# Reading an antibody interface with TonB

The target is the energy transducer TonB from Bacteroidota, possibly a single domain of it: MGLEAFYKYIGANYKIPEEVTKNKLKGRVFASFIVEKDGSLSNIKILRDMGYGTGEEAVRVLKESPKWKPGKINGKPVRTMYSLPISIKSE

The starting binder is an antibody Fv: VH: EVKLLESGPGLVAPSESLSITCTISGFSLTDYGVSWIRQPPGKGLEWLGVIDAVGIKDFNSLFKSRLSITRDNSKSQVFLEMDSLQTDDTAMYYCAKIKIYLIIDYWGQGTSVTVSS VL: EIVMTQSPKFMSTSIGDRVNITCKATQNVGNQLTWYQQKPGQSPQALIFLTSNRFTGVPARFTGSGSGTDFTLTINNVKSEDLADYFCLQEFLLPMTFGSGTKLEIK

Computed backbone of the complex, before any changes:
Amino acid sequence: MGLEAFYKYIGANYKIPEEVTKNKLKGRVFASFIVEKDGSLSNIKILRDMGYGTGEEAVRVLKESPKWKPGKINGKPVRTMYSLPISIKSE
Amino acid sequence: EVKLLESGPGLVAPSESLSITCTISGFSLTDYGVSWIRQPPGKGLEWLGVIDAVGIKDFNSLFKSRLSITRDNSKSQVFLEMDSLQTDDTAMYYCAKIKIYLIIDYWGQGTSVTVSS
Amino acid sequence: EIVMTQSPKFMSTSIGDRVNITCKATQNVGNQLTWYQQKPGQSPQALIFLTSNRFTGVPARFTGSGSGTDFTLTINNVKSEDLADYFCLQEFLLPMTFGSGTKLEIK
Repeated sequence: MGLEAFYKYIGANYKIPEEVTKNKLKGRVFASFIVEKDGSLSNIKILRDMGYGTGEEAVRVLKESPKWKPGKINGKPVRTMYSLPISIKSE
Repeated sequence: EVKLLESGPGLVAPSESLSITCTISGFSLTDYGVSWIRQPPGKGLEWLGVIDAVGIKDFNSLFKSRLSITRDNSKSQVFLEMDSLQTDDTAMYYCAKIKIYLIIDYWGQGTSVTVSS
Repeated sequence: EIVMTQSPKFMSTSIGDRVNITCKATQNVGNQLTWYQQKPGQSPQALIFLTSNRFTGVPARFTGSGSGTDFTLTINNVKSEDLADYFCLQEFLLPMTFGSGTKLEIK
């Protein structure tokens, strides 16, 4: 899947921690990971979160992610690093 | 059709504040974020900050202490404010639409700001 | 911050030529690299996102390649309207940083 599908997946699957909703917080979680040659995700790291379990939930959601389309060089799949924000706003 | 239009003061005295209004059409601020960028004369582009579709902001740390980004969704406007301007803040200032995440797809036409006594 | 260095800084070319403009990052930015064109007196216009994807309406003669720290914008069959400044942008880490720029002139 690509960036648009990723953010759709996050919107459908990311569970905003209760403390964020209770305190009407908003912020970003920055996650990095590697998309492997087979499209699986590895080396998931949280570069920045807002506490309250927001980073841990991002890790859970990324570990459960559908396979991504791998990057390619000269038609051959390669490992690619991503660093992406997840925006969190309590409603 | 997506459009962004910056409106600013043109000339600002040193130590004064800058306010620039970005008026958008062809998209909703609740769907897409806006980034602010500047280009000093004869120099490269500098990213200033962003406000995303949900209203979350981030700033370039070099400018963070002097910057404010706000919006009024009902007026389709985003506002950039910068305090304590000096001559090296002279630049063309742009607002730009976020396609997805932080990727910029459309730029405004820019507004020139000169800081001079 | 991540420094993006472009080369060449200046290039003079002829209509019909193939041009390569490079952008190098001081650290790995994955594929999160976008290319822009700024014609004289105009605001920037988007060309390529995520290294190799053309924005809507961008002619096929513009292509992008690379990954990690080394990226290339290729302009095939250069046309007179391609006279512009070209620059890259990394969106991997905040602050986002622009490349130093390449000025393309047409002989």

Numbering runs sequentially along each chain shown. Binder residues are marked heavy or light.

The site combines a helix bearing target L3, E4 and Y7 with neighboring strands. At the start, CDR-H3 rests on the helix, CDR-H2 pairs aspartates with target R28 and R48, and CDR-L1 and CDR-L3 cover target T80 to S83.

Every structure and every effect on binding here is computed, and none is measured. Each candidate is built from, and compared with, the incumbent, the best design so far.

## The heavy loops and CDR-L2

Suppose someone swaps in heavy I56V + heavy Y101L. Is that an upgrade for binding?

Yes, a predicted upgrade, and both swaps carry forward. In CDR-H2, valine loses target K26 but keeps G27, R28 and S87. In CDR-H3, leucine loses target P85 but keeps L3, Y7 and L84. Heavy L102 gains target F30, and light F92 and L93 gain target L47, while two hydrogen bonds and a packing contact disappear elsewhere. Smaller side chains may let the loops settle differently, though this candidate cannot separate the swaps.

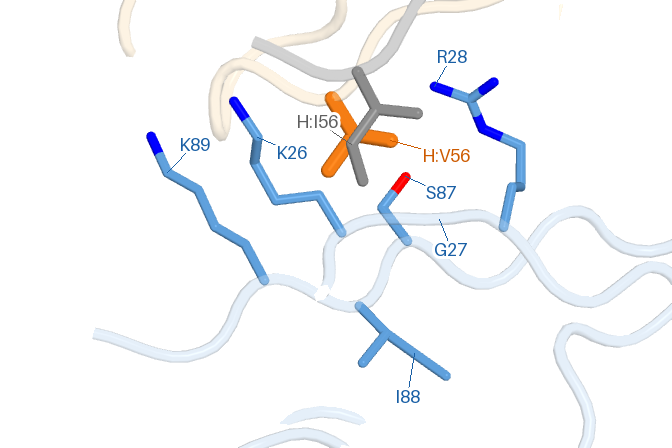
Heavy I56V beside target K26, G27, R28 and S87, with the old side chain gray, the new one orange and the target's residues blue. Each close-up shows one of several predicted models, with close polar atoms joined by dashes; only those that persist from model to model count as bonds in the text.

Should light S52W be a priority when choosing binders to make?

Yes, predicted binding rises, and the swap is kept. This CDR-L2 serine has no lasting contact, whereas tryptophan reaches target I73, V78 and T80. Its broad ring probably covers a hydrophobic patch that serine leaves bare. Heavy L101 also picks up target P85, and light L50 target Y82.

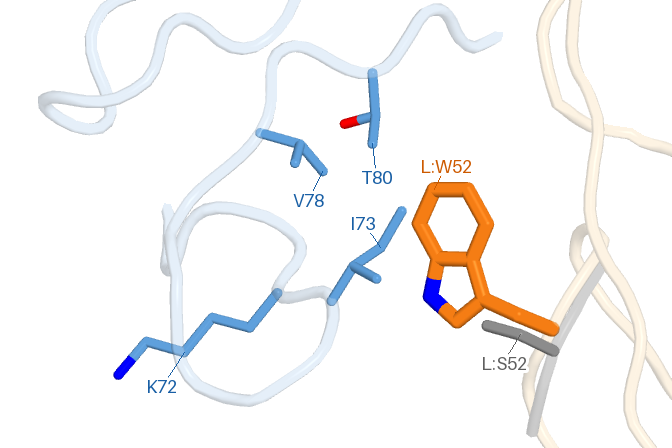
Light S52W with target K72, I73, V78 and T80.

## CDR-L1 and the heavy-chain packing

Does light N28W strengthen, weaken or preserve binding?

It weakens it greatly, by this estimate. The CDR-L1 asparagine lies against target M81, while tryptophan finds no stable contact. The ring may be too bulky to take its place.

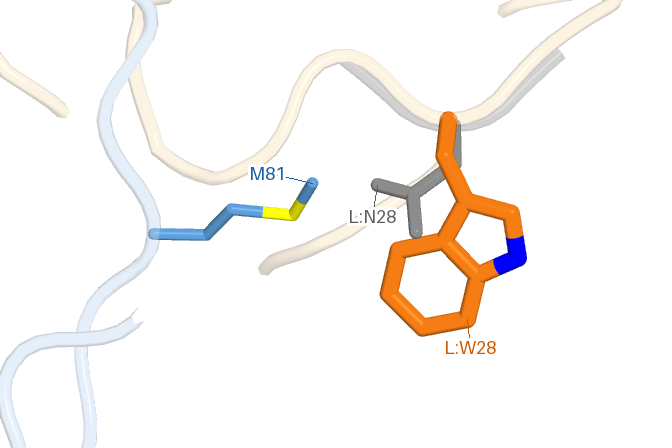
Light N28W with target M81.

Does light G30R make this a better binder?

No, a far worse one in the prediction. This CDR-L1 glycine only grazes target M81, and with arginine the complex cannot be placed reliably. The loop may need glycine's small size or backbone freedom.

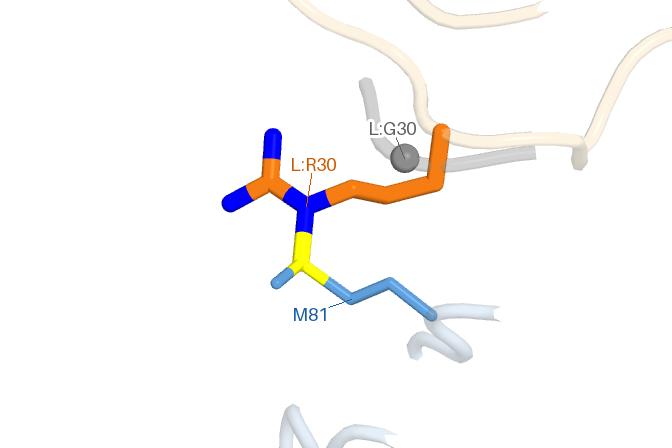
Light G30R with target M81.

Does binding rise after heavy V56I + heavy L101F?

No, it is predicted to fall sharply. Isoleucine adds target K26 and I88 to valine's contacts, and phenylalanine touches the same four residues as leucine. The contacts do not explain the loss. Extra bulk may spoil the fit at either position.

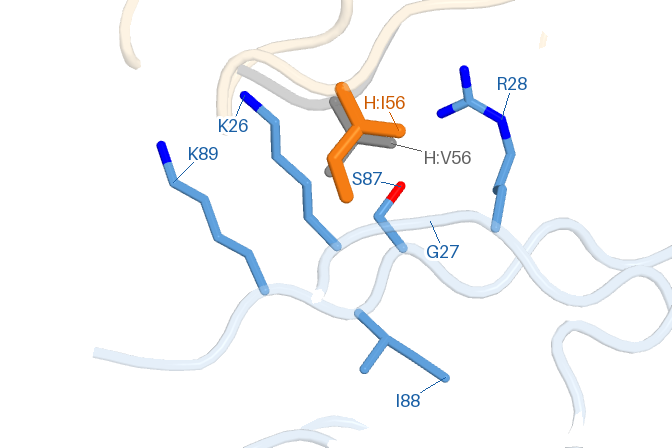
Heavy V56I with target K26, G27, R28, S87 and I88.

Does light G30F damage binding?

It does, and modelled binding suffers badly. Glycine's faint contact with target M81 gives way to an uncertain pose. Phenylalanine is uncharged, so size or loop shape seems a likelier cause than charge.

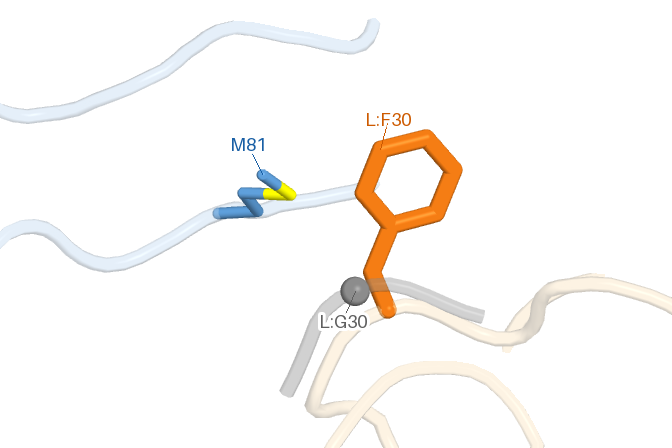
Light G30F with target M81.

Would swapping in light N28S be an upgrade?

No, a predicted downgrade. Serine only brushes target M81, where asparagine packs against it. With both a larger and a smaller residue losing contact, asparagine appears well sized.

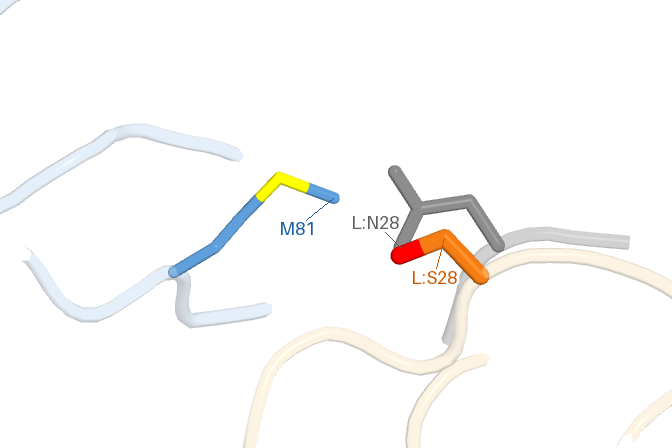
Light N28S with target M81.

## CDR-H2 and its partners

Does heavy K57D deserve priority?

Yes, binding is expected to rise, and this becomes the incumbent. Lysine and aspartate both merely skim target R28, so direct contact explains little. A negative charge in CDR-H2 plausibly suits the nearby target K26, R28 and R48. Heavy V54 gains packing on target S87 and K89, while heavy L101 loses target P85.

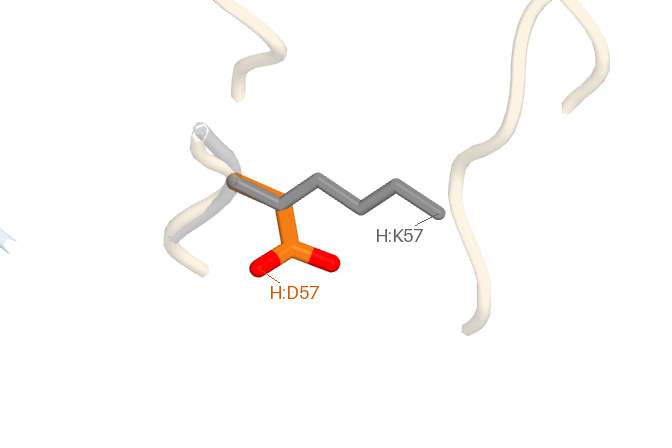
Heavy K57D, with no target residue close enough to be drawn.

What is the best estimate for heavy D52Y + heavy I100T: stronger, weaker or preserved binding?

Much weaker, by this estimate. In the incumbent, heavy D52 forms a salt bridge with target R28 and a hydrogen bond to S87, while heavy I100 packs against target L3, E4 and Y7. The candidate has no dependable pose. Losing the charge, the hydrophobic bulk or both could be responsible.

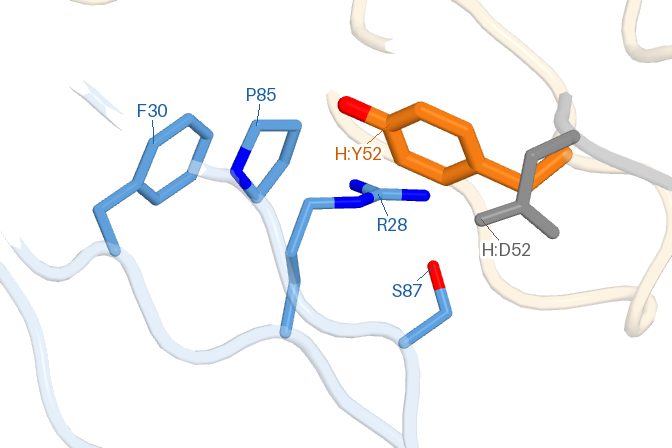
Heavy D52Y, laid onto the earlier design's pose, with target R28, F30, P85 and S87.

Does heavy D58R + light L50I make a better binder?

No, it is predicted to be far worse. Heavy D58 bridges target R28 and R48, and light L50 in CDR-L2 rests on target Y82. After the swaps, the pose is uncertain. Repulsion among three arginines is the natural suspect, but the light swap may contribute.

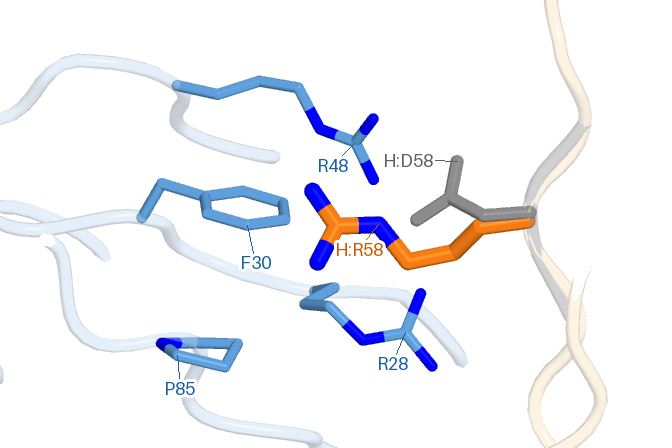
Heavy D58R, laid onto the earlier design's pose, with target R28, F30, R48 and P85.

## The light chain along target M81 to S83

Does binding rise after light Q32A?

Yes, it rises in the prediction, and alanine carries forward. The CDR-L1 glutamine packs on target Y82 and S83 and hydrogen-bonds to the S83 backbone. Alanine makes no lasting contact, though heavy L101 regains target P85. The contacts leave the gain largely unexplained, but glutamine may cost more in crowding or burial than its bond repays.

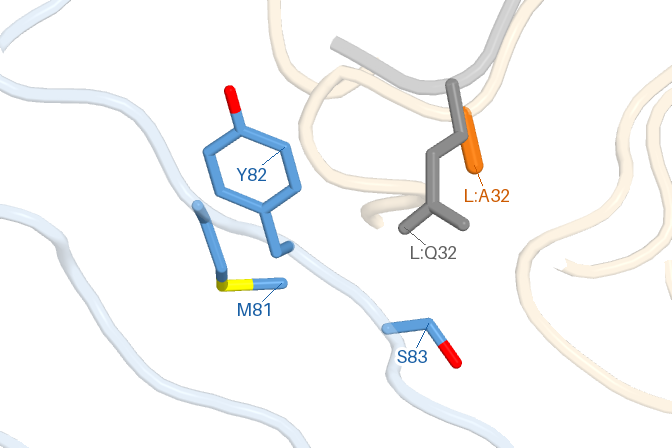
Light Q32A with target M81, Y82 and S83.

Does light L50H + light F92L harm binding?

It does, severely, as modelled. Histidine still meets target Y82. In CDR-L3, leucine keeps target M81 and S83 but loses the ring's reach to S32 and L47. Heavy I100 also loses target Y7, and backbone hydrogen bonds to target K89 and M81 vanish. Reduced coverage is a plausible cause, though neither swap is tested alone.

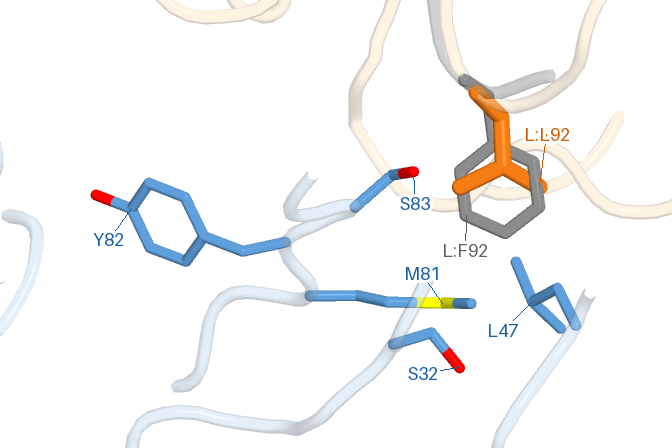
Light F92L with target S32, L47, M81, Y82 and S83.

Suppose light G30S goes in. Is that an upgrade?

No, a large predicted downgrade. Serine packs on target M81 and hydrogen-bonds to its backbone, which is more than glycine does. But light N31 loses its own backbone bond to target M81, and light N31 and L50 both lose target Y82. Even a small side chain seems to displace the loop.

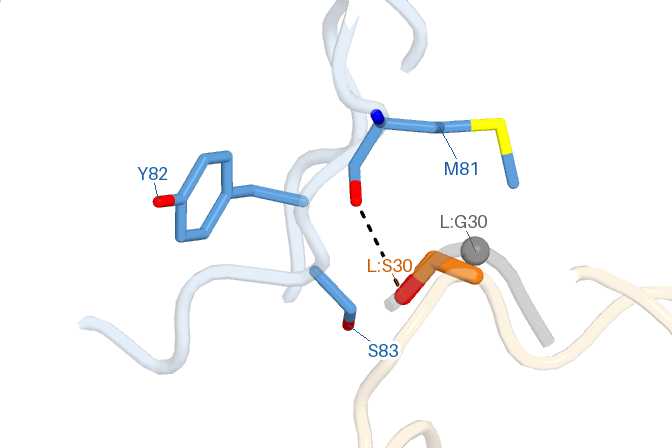
Light G30S with target M81, Y82 and S83.

## Polar positions on both chains

Should heavy D52H + light N28M be prioritized?

No, predicted binding falls steeply. The swaps replace the aspartate that holds target R28 and S87 and the asparagine beside target M81, and no trustworthy pose emerges. Histidine cannot supply the negative charge, but other swaps at light N28 lose on their own, so either could be at fault.

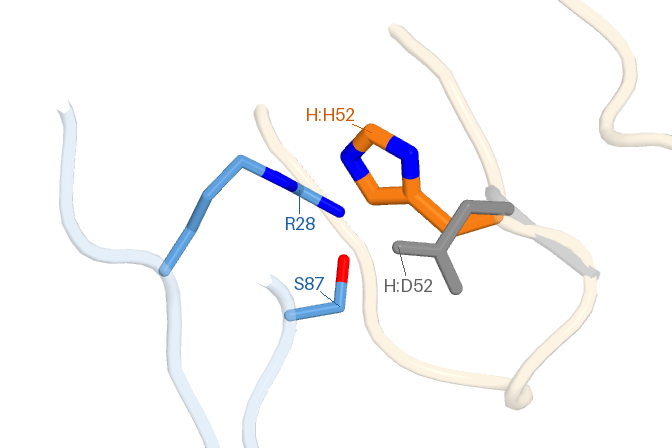
Heavy D52H, laid onto the earlier design's pose, with target R28 and S87.

Would light G30E strengthen, weaken or preserve binding?

By this estimate, it weakens it greatly. Glycine's light touch on target M81 is replaced by an unresolved pose. Positive, aromatic, small polar and negative side chains all lose here, which suggests a need for glycine itself.

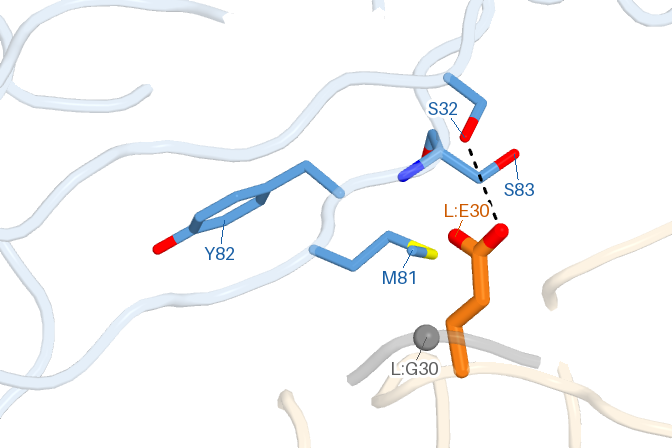
Light G30E with target S32, M81, Y82 and S83.

## Hydrophobic positions in the heavy loops

Does heavy L101Y make this a better binder?

No, a worse one, as computed. Tyrosine keeps leucine's contacts and adds hydrogen bonds to the backbone of target L3 and Y7. Heavy L102 gains target P85, but light L50 loses target Y82. The ring may shift the wider interface, and this single swap supports a preference for leucine.

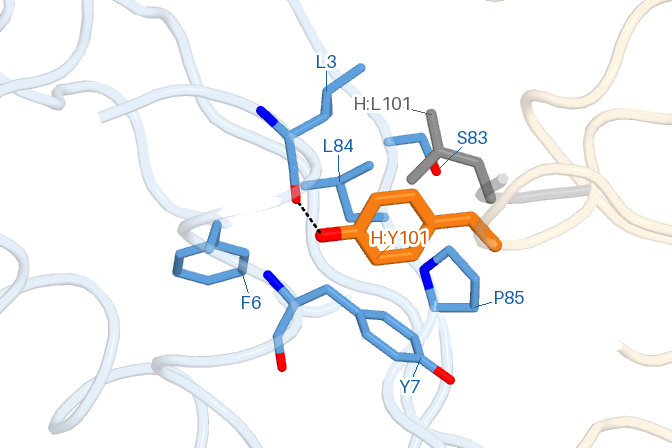
Heavy L101Y with target L3, F6, Y7, L84 and P85.

Does binding rise after heavy V54F?

No, predicted binding stays about flat, so valine remains. In CDR-H2, phenylalanine keeps the packing on target S87 and the backbone hydrogen bond to K89, but loses side-on packing with K89. That bond needs no particular side chain, which may explain the tolerance.

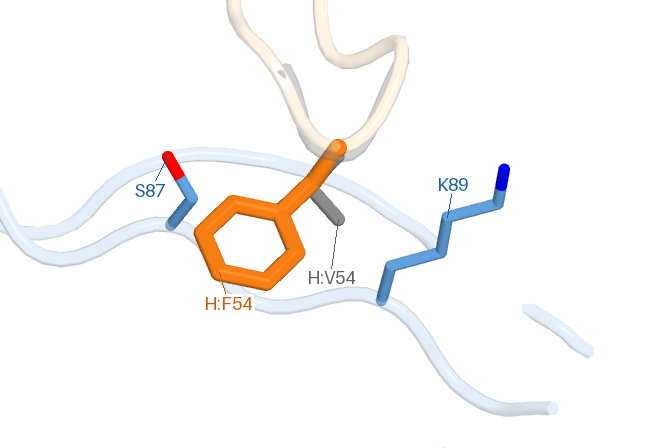
Heavy V54F with target S87 and K89.

## The whole interface

The best design overall is: VH: EVKLLESGPGLVAPSESLSITCTISGFSLTDYGVSWIRQPPGKGLEWLGVIDAVGVDDFNSLFKSRLSITRDNSKSQVFLEMDSLQTDDTAMYYCAKIKILLIIDYWGQGTSVTVSS VL: EIVMTQSPKFMSTSIGDRVNITCKATQNVGNALTWYQQKPGQSPQALIFLTWNRFTGVPARFTGSGSGTDFTLTINNVKSEDLADYFCLQEFLLPMTFGSGTKLEIK

It carries heavy I56V + K57D + Y101L and light Q32A + S52W. Its predicted binding is far better than the start's, and its interface is modelled with confidence. In this model, heavy D57 forms a salt bridge with target K26.

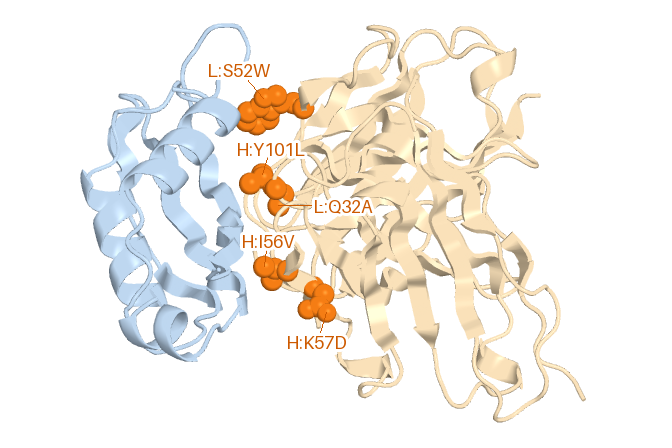
The final complex, with the target pale blue, the binder pale orange and the side chains that differ from the start as orange spheres.

## What this target wants

The predictions favor an acidic CDR-H2, with heavy D52, D57 and D58 facing target K26, R28 and R48. They favor aliphatic packing from heavy V56 on the strands and from heavy I100 and L101 on the helix. On the light chain, they favor W52 over target I73 and V78, L50 against target Y82, and F92 across target S32, L47, M81 and S83. The evidence for heavy D52, V56, D58 and I100 and light L50 and F92 comes only from contacts and paired swaps.

In CDR-L1, the predictions favor asparagine at 28, glycine at 30 and a small alanine at 32, while heavy 54 accepts valine or phenylalanine. They argue against any side chain at light 30, rings at heavy 101, positive charge near the target's basic patch, and adding a hydrogen bond at the expense of neighboring contacts.